Minibinder design against TsaE

An aromatic side chain set between two aspartates, a phenylalanine in a surface loop, was the most distinctive feature of this site. The target was the tRNA threonylcarbamoyladenosine biosynthesis protein TsaE from a Marinimicrobia bacterium, possibly a single domain of it, and the binder was a 66-residue helical miniprotein. Every structure and outcome here reflects how a prediction model saw the interface, and none came from an experiment.

Target sequence: MVEVVSKSAEDTKKLGKAIGEKLHGGEVVVLIGELGTGKTTMIKGICEGLGVSDPVESPTFTLINEYRGKVPVYHVDCYREERLEEWIELGIGEYLYSGSVVLIEWGERLEEILPDDKITIHLFHDFDQEGVRYIQIDGIELSKNELRFLEE

Starting binder: SIRKEIARLLRDAIVYSTRNIDYLRRLLRRTDGDSEYAEAIKASIEVFKYFKEKFEEELRKVNKAQ

The two are predicted to dock like this:
């Protein structure tokens, strides 16, 4: 598995944009990382790649935000509500199978109901460099050309 | 540095644990839920969850070491 090194929030957002440009509708993207690793920054990038012009902010309190891009985009945050049964009662399954794009912060908490072909993004801090993030992506392939902006 | 290598190994171990949990959940869905085999799969999932948590704890220690 290839590990991407992001040197800044801008790099993280550009990586997100590259991912978002490859999405067509029906994808589920799960972002896994500790608080402050850049999950929302990545989601802002993904939304930009999907053509979203709405303000993108963490739905920590609203649980789910909806944006309109080239397809509907749902932005879910599982930080505050950990229990799977509560998410099922909110109807998360309808979003997961709706032909929209679903972006889930802390989505490992929903792993029992996530589709097999989900995209998973792990984000990690660096121990010395505050702006640096290590990012590992599963379920989608990015070419060297799509990642060239990370050189230099 | 040794510290950078340990941190990289822990990141890889966390991601590997996530992949194995995902694989085991897919396998469980294809298995008779009343079988001893299904119970072994469930137990294996819990083992990977335990180690994933331990790897995350160790990574936090490595990130905070002075």
């Amino acid at each position: 598995m290839v590990e991407v090194v992001s040197k800044s929030a801008e790099d993280t957002k550009k990586l997100g944009k590259a991912i978002g440009e490859k999405l067509h509708g029906g994808e589920v993207v799960v972002l896994i990382g500790e608080l402050g690793t850049g999950k929302t920054t990545m989601i802002k990038g993904i939304c930009e790649g999907l053509g979203v012009s709405d303000p993108v902010e963490s739905p920590t309190f609203t649980l789910i935000n909806e944006y309109r891009g080239k397809v509907p985009v749902y932005h879910v945050d599982c930080y505050r509500e950990e229990r799977l049964e509560e998410w099922i009662e909110l109807g998360i399954g309808e979003y997961l199978y709706s032909g929209s794009v679903v972006l889930i912060e802390w989505g490992e908490r929903l792993e029992e109901i996530l589709p097999d072909d989900k995209i998973t993004i792990h984000l990690f801090h660096d121990f010395d460099q505050e702006g640096v993030r290590y990012i590992q992506i599963d379920g989608i392939e990015l070419s060297k050309n799509e990642l060239r902006f990370l050189e230099e | 540095s040794i510290r950078k290598e340990i941190a990289r190994l822990l990141r890889d171990a966390i991601v590997y644990s996530t992949r194995n949990i995902d694989y085991l959940r897919r396998l469980l869905r294809r298995t008779d839920g009343d079988s001893e085999y299904a119970e072994a799969i469930k137990a294996s999932i819990e083992v990977f969850k335990y180690f994933k948590e331990k790897f995350e704890e160790e990574l936090r220690k490595v990130n905070k070491a002075q």

The loop phenylalanine was target F127, flanked by D126 and D128. Beside it lay a strand surface bearing H122, F124, Y134, Q136 and D138, with M1 and E3 of the N-terminus nearby. At the far end was an acidic patch, formed by helical E108, E111 and E112 and loop residue D116. Binder helix 1 ran across these regions, while helix 2 reached target E34, F124 and F127. A script chose the mutations, all in the binder, and each round was compared with the parent sequence, meaning the best design up to that point.

Round 1. With R19→V in helix 1 and L59→F in helix 2, the modelled interface deteriorated sharply, and no reliable placement of the binder emerged. R19 had rested against target M1 and formed a salt bridge with D138, while L59 had touched F124. Valine cannot make that bridge and phenylalanine needs more room than leucine, but the damage could not be assigned to either alone.

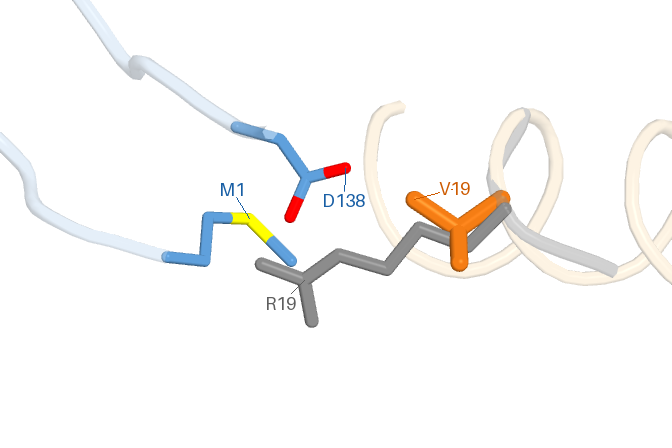
R19→V is shown near target M1 and D138, with the old side chain gray, the new one orange and target residues blue, as in all the close-ups. Only one of the repeated predictions is pictured each time, with dashes for its possible hydrogen bonds; the discussion ignores those that don't recur across predictions.

Round 2. V15→S, in helix 1, caused a large deterioration in the modelled interface. The valine had sat against target H122, F124 and Q136 on the strands, whereas the variant had no dependable pose. A small polar serine probably could not supply the compact nonpolar surface that fitted among these side chains.

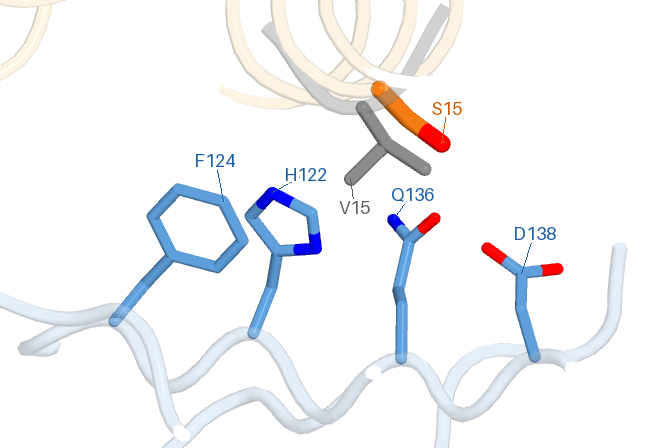
V15→S is laid onto the parent's pose, with target H122, F124, Q136 and D138.

Round 3. The modelled interface deteriorated severely with R19→K. Lysine kept the positive charge that had paired with target D138, yet the binder could no longer be placed with confidence. Charge alone was apparently insufficient, and arginine's longer reach and flat guanidinium group may have let it meet both M1 and D138.

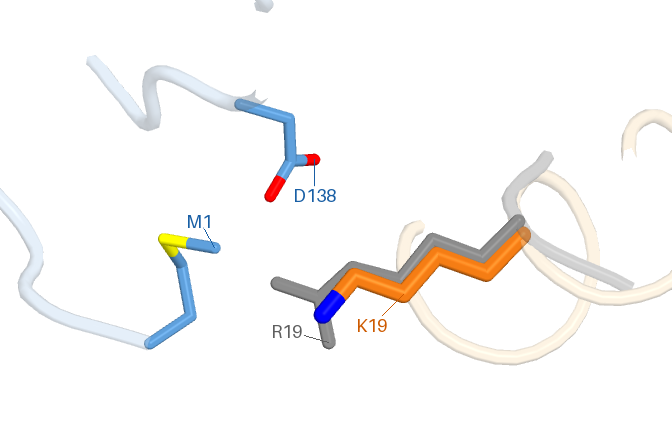
R19→K is superimposed on the parent's pose beside target M1 and D138.

Round 4. R8→E, in helix 1, brought a steep deterioration in the modelled interface and left the binding mode unresolved. R8 had lain against target E3 and formed a salt bridge with it. Binder D12 was already close to E3, so adding another carboxylate plausibly turned a local attraction into repulsion.

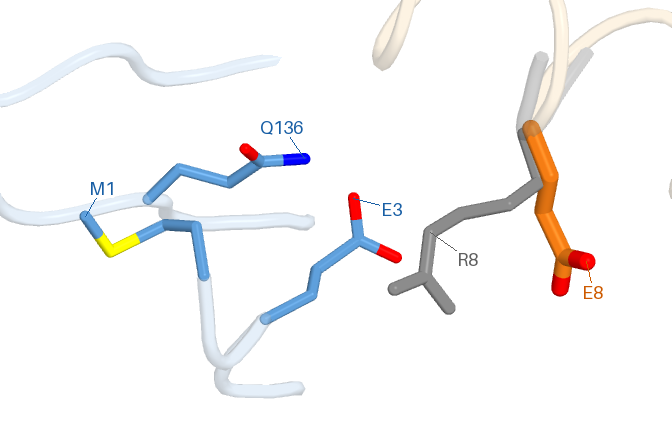
R8→E is placed on the parent's pose near target M1, E3 and Q136.

Round 5. With R8→K, the modelled interface improved. Lysine still touched target E3, though without the salt bridge, and binder Y16 gained a contact with M1. Together with the glutamate result, this suggested that position 8 suited a positive charge without needing arginine, although the contacts did not clearly explain lysine's advantage. K8 entered the parent sequence.

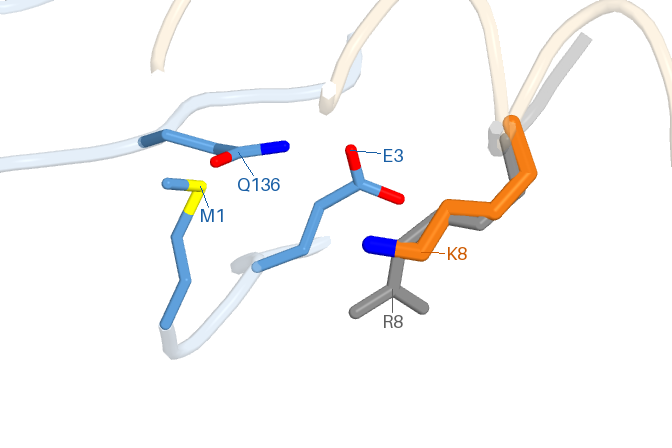
R8→K is shown with target M1, E3 and Q136.

Round 6. K4→R, near the start of helix 1, left the modelled interface essentially level. Arginine kept the lysine's contact with target F127 and added a salt bridge to D126 and a hydrogen bond to Y134, while binder Y16 lost touch with M1. The extra polar contacts brought no net benefit, and the parent sequence retained K4.

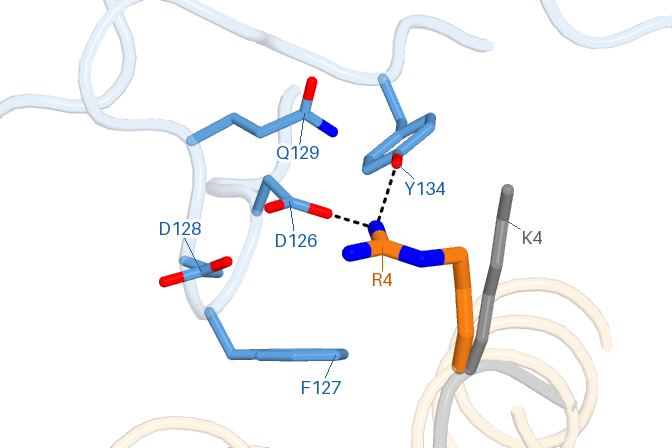
K4→R appears beside target D126, F127, D128 and Y134.

Round 7. R26→K, later in helix 1, made no appreciable difference to the modelled interface. Both side chains lay against target D116 in its loop. Either long, basic residue seemed adequate beside this aspartate, and R26 stayed.

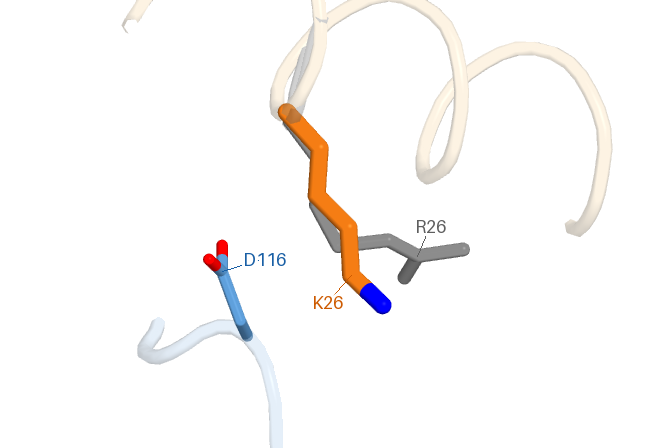
R26→K is shown next to target D116.

Round 8. After N63→Y, near the end of helix 2, the modelled interface deteriorated. Asparagine had touched only target F127; tyrosine reached H125 and D126 as well, and binder A7 also met F127. The wider contact did not explain the decline, though the large ring may have been awkward to accommodate against the loop. The mutation was dropped.

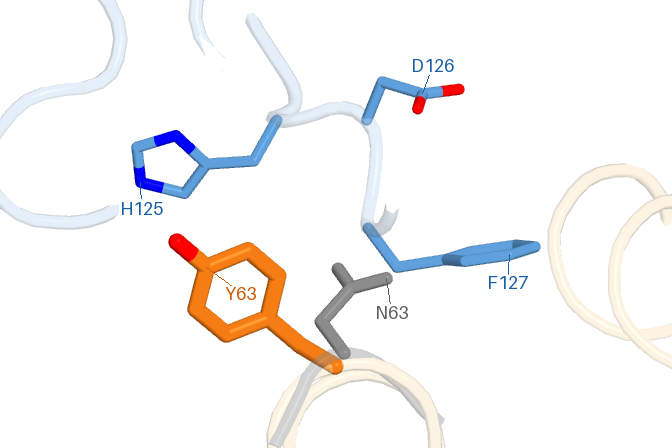
N63→Y is drawn with target H125, D126 and F127.

Round 9. D12→T and R29→W, both in helix 1, made the modelled interface deteriorate greatly. Threonine kept the hydrogen bond to target Q136 and removed the negative charge near E3. Tryptophan gave up R29's salt bridge to D116 and hydrogen bond to the L114 backbone, settling against L84, I88 and E112 instead.

The binder shifted. Its D22 and R26 gained contacts with target E111, and R25 bonded to the E108 backbone, but R3 and K4 left F127 and T18 lost its hydrogen bond to H122. The indole may have drawn the helix toward a different nonpolar patch, although neither mutation was tested separately.

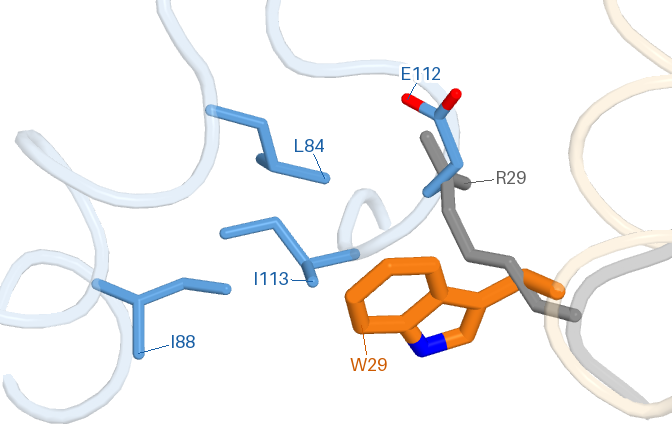
R29→W is shown with the old binder laid onto the new pose, near target L84, I88, E112 and I113.

Round 10. Under R11→V, in helix 1, the modelled interface deteriorated drastically, with no trustworthy pose remaining. R11 had done two jobs, forming a salt bridge with target E3 and lying against the rings of F124 and Y134. Valine has neither the charge nor the length for that combination, which likely accounted for the loss.

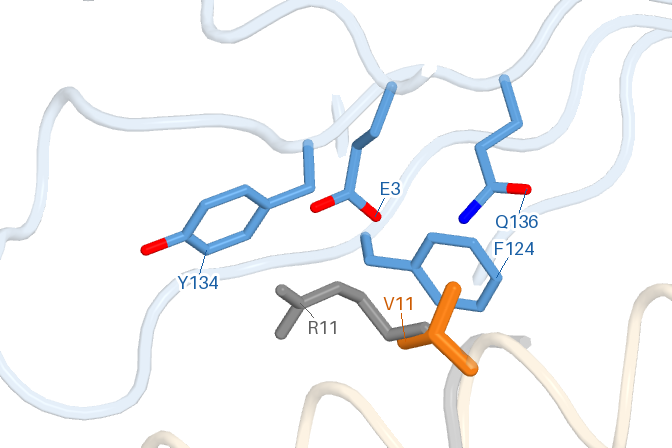
R11→V is overlaid on the parent's pose with target E3, F124, Y134 and Q136.

Round 11. The modelled interface held steady with I21→V in helix 1. Isoleucine only grazed target E111, and so did valine. Removing one carbon at such a marginal contact apparently mattered little, and the parent sequence kept I21.

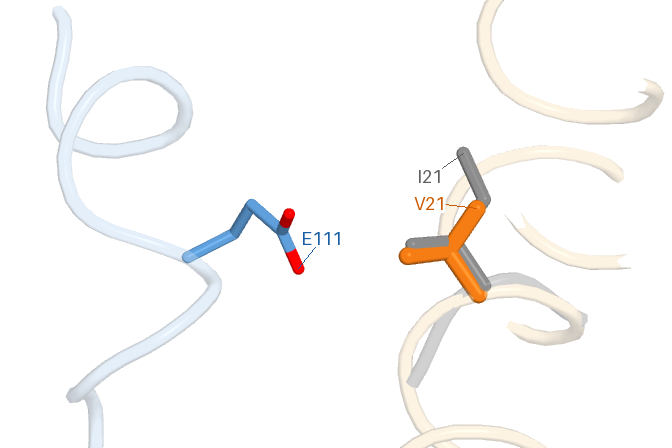
I21→V is shown near target E111.

Round 12. V15→F produced a marked deterioration in the modelled interface. In the parent sequence, valine touched target M1, H122, F124 and Q136; phenylalanine exchanged F124 for D138. Binder R3 and R26 gained salt bridges to D128 and D116, but R26 also approached the like-charged K118. Meanwhile T18 lost its hydrogen bond to H122, R19 its contact with M1, and R25 its bridge to E112. Read alongside the serine result, this suggested a position that needed a nonpolar side chain of modest size.

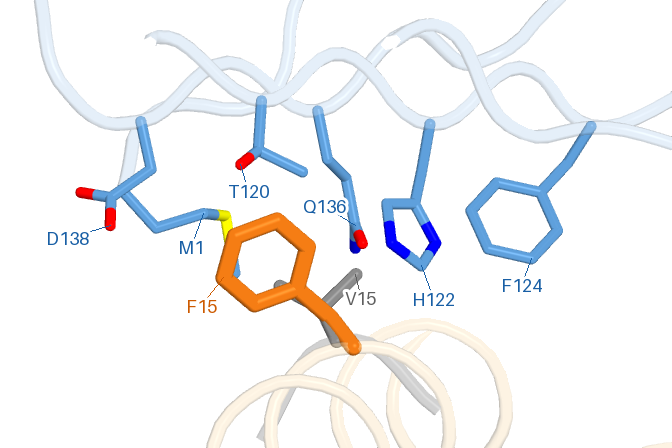
V15→F is shown among target M1, H122, F124, Q136 and D138.

Round 13. With R19→I, the modelled interface deteriorated. Isoleucine merely brushed target M1 and D138, in place of arginine's close contact and salt bridge. The decline was smaller than with lysine, albeit from a different parent sequence, which again argued against charge as the whole explanation. Arginine's combination of shape and charge seemed to fit best, and it remained.

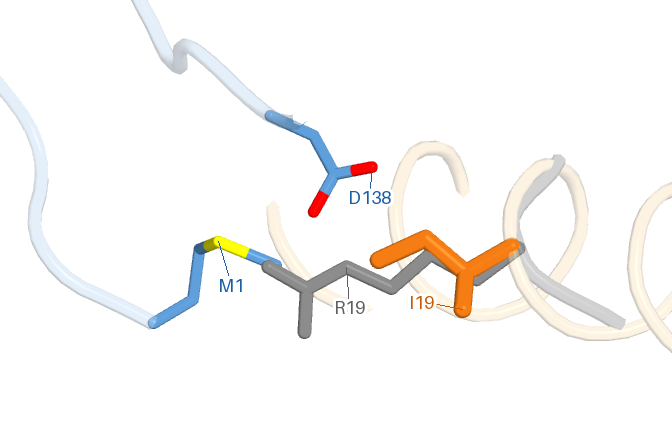
R19→I is drawn beside target M1 and D138.

Round 14. When K4→R was paired with K52→R in helix 2, the modelled interface improved. R4 again engaged target D126, F127 and Y134. K52 had only skimmed I32 and E108, whereas R52 formed a salt bridge with E111. Binder R25 lost its bridge to E112, and E56 came near the like-charged E108.

Because K4→R alone had been neutral on the same parent sequence, the gain appeared to come from adding R52, whether by itself or in concert with R4. Both were carried forward.

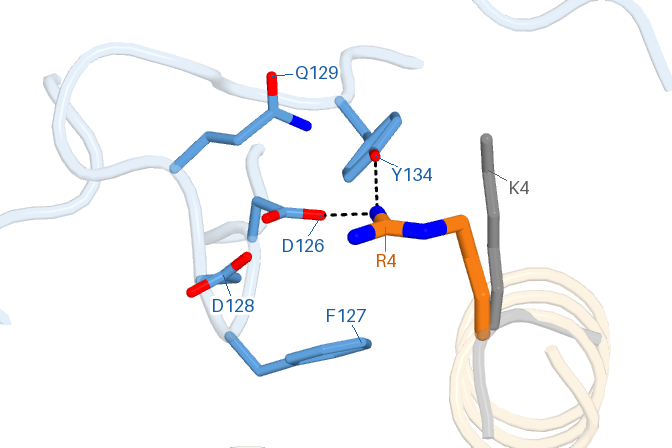
K4→R is shown with target D126, F127, D128 and Y134.

Round 15. T18→Q, in helix 1, sent the modelled interface into a severe deterioration, and the prediction settled on no credible pose. Threonine had both touched target H122 and hydrogen-bonded to it. Glutamine can also form hydrogen bonds, but its polar group lies farther from the backbone and probably overshot this close partner.

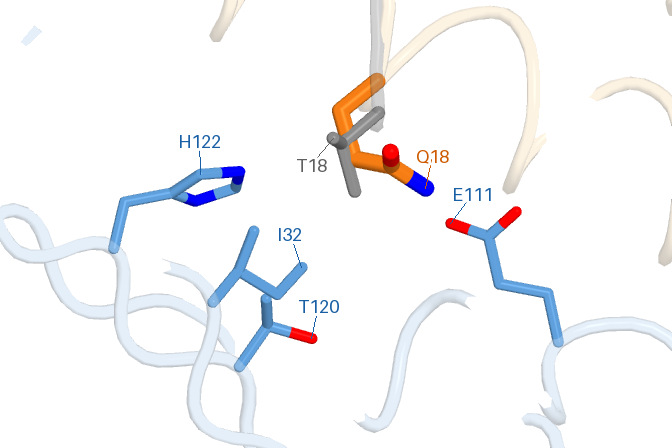
T18→Q is laid onto the parent's pose near target I32, E111, T120 and H122.

Round 16. R25→L in helix 1, together with K61→E in helix 2, left the modelled interface much as it had been. Leucine touched target E111 and E112, as arginine had, and position 61 had no lasting target contact in either form. Around E112, binder R29 gained a backbone hydrogen bond and K49 a salt bridge, while E46 brought a like charge close. Position 25 seemed able to do without its charge, but neither mutation was kept.

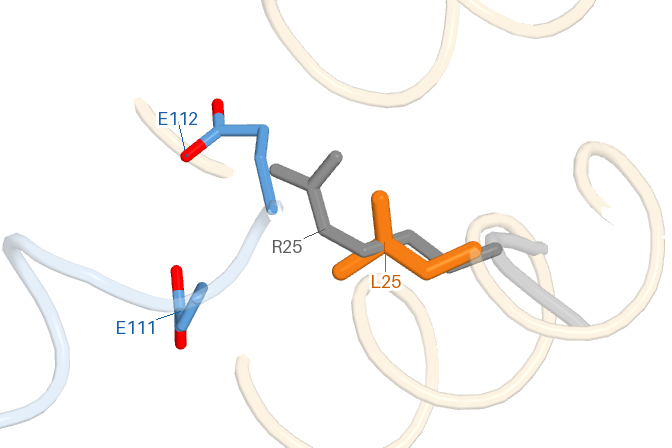
R25→L is shown against target E111 and E112.

Round 17. The modelled interface deteriorated heavily with N63→Q. Asparagine had rested against target F127, and the variant could not be positioned reliably. Both larger replacements at this position had now fared poorly, hinting at limited room, but the contacts did not explain why one extra methylene cost more than a tyrosine ring.

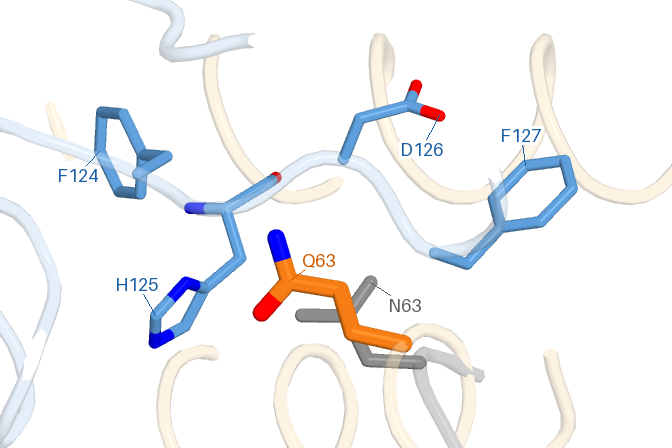
N63→Q is superimposed on the parent's pose with target F124, H125, D126 and F127.

Round 18. Combining R11→Y and D12→F in helix 1 led to a major deterioration in the modelled interface, with no convincing arrangement of the two chains. R11 had linked target E3 with F124 and Y134, and D12 had hydrogen-bonded to Q136 despite lying near E3. The two rings could reproduce neither the salt bridge nor D12's hydrogen bond and may have crowded the strands. This agreed with the R11→V result, though the separate contributions remained unknown.

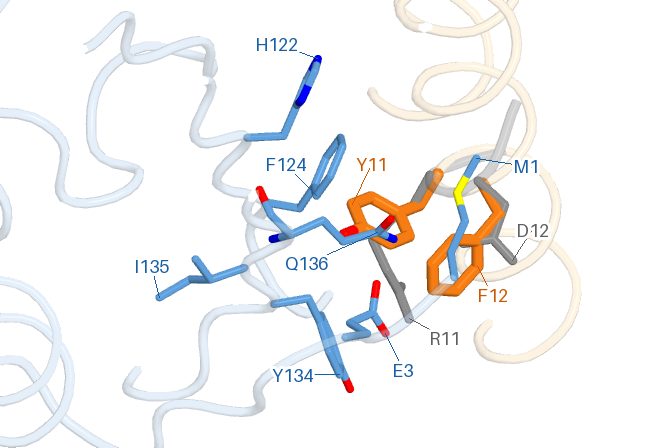
R11→Y and D12→F are overlaid on the parent's pose near target E3, F124, Y134 and Q136.

Round 19. With R25→I in helix 1 and L59→M in helix 2, the modelled interface improved. Isoleucine kept the contact with target E111 but not E112, and methionine touched F124 more lightly than leucine had. Binder A7 met F127 as N63 left it, R29 gained a hydrogen bond to the E112 backbone, and E46 approached the like-charged E112. Since both mutated positions made less contact, a subtle resettling of the helices may have been responsible. Neither could be credited alone, and both were kept.

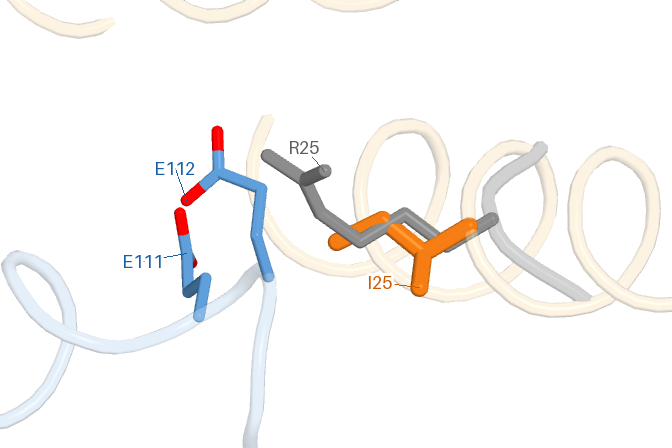
R25→I is shown beside target E111 and E112.

That variant was the best overall, carrying K4→R, R8→K, R25→I, K52→R and L59→M. Its interface was confidently predicted and greatly improved over the start, and K8 formed a salt bridge with target E3 in this model. Whether it really binds remained unknown.

Final binder: SIRREIAKLLRDAIVYSTRNIDYLIRLLRRTDGDSEYAEAIKASIEVFKYFREKFEEEMRKVNKAQ

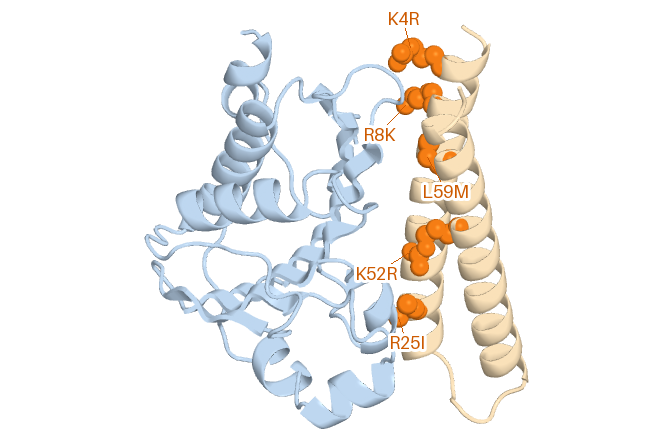
The whole final complex is shown with the target pale blue, the binder pale orange and the side chains that differ from the start as orange spheres.

For this target, the predictions favored an interface carried by the middle of binder helix 1. That meant arginine at 11 to span target E3, F124 and Y134, a compact nonpolar valine at 15 against H122 and F124, a short hydrogen-bonding threonine at 18 for H122, and arginine at 19 for M1 and D138. Every variant that altered one of these four fared worse.

Around that core, the predictions favored basic residues facing the target's acids: lysine at binder position 8 by E3, arginine at 52 by E111, and, less certainly, arginine at 29 by D116. Binder R3, R4 and A7 covered target F127 in the best design. Positions 21 and 26 tolerated conservative changes, and position 25 accepted an aliphatic side chain in paired mutations.

The predictions argued against an acid at position 8, a polar or bulky residue at 15, and longer side chains at 18 or 63. Every variant that introduced an aromatic residue deteriorated, even when the ring found new partners, so added contact was a poor guide unless the fit across the strands and the F127 loop was preserved.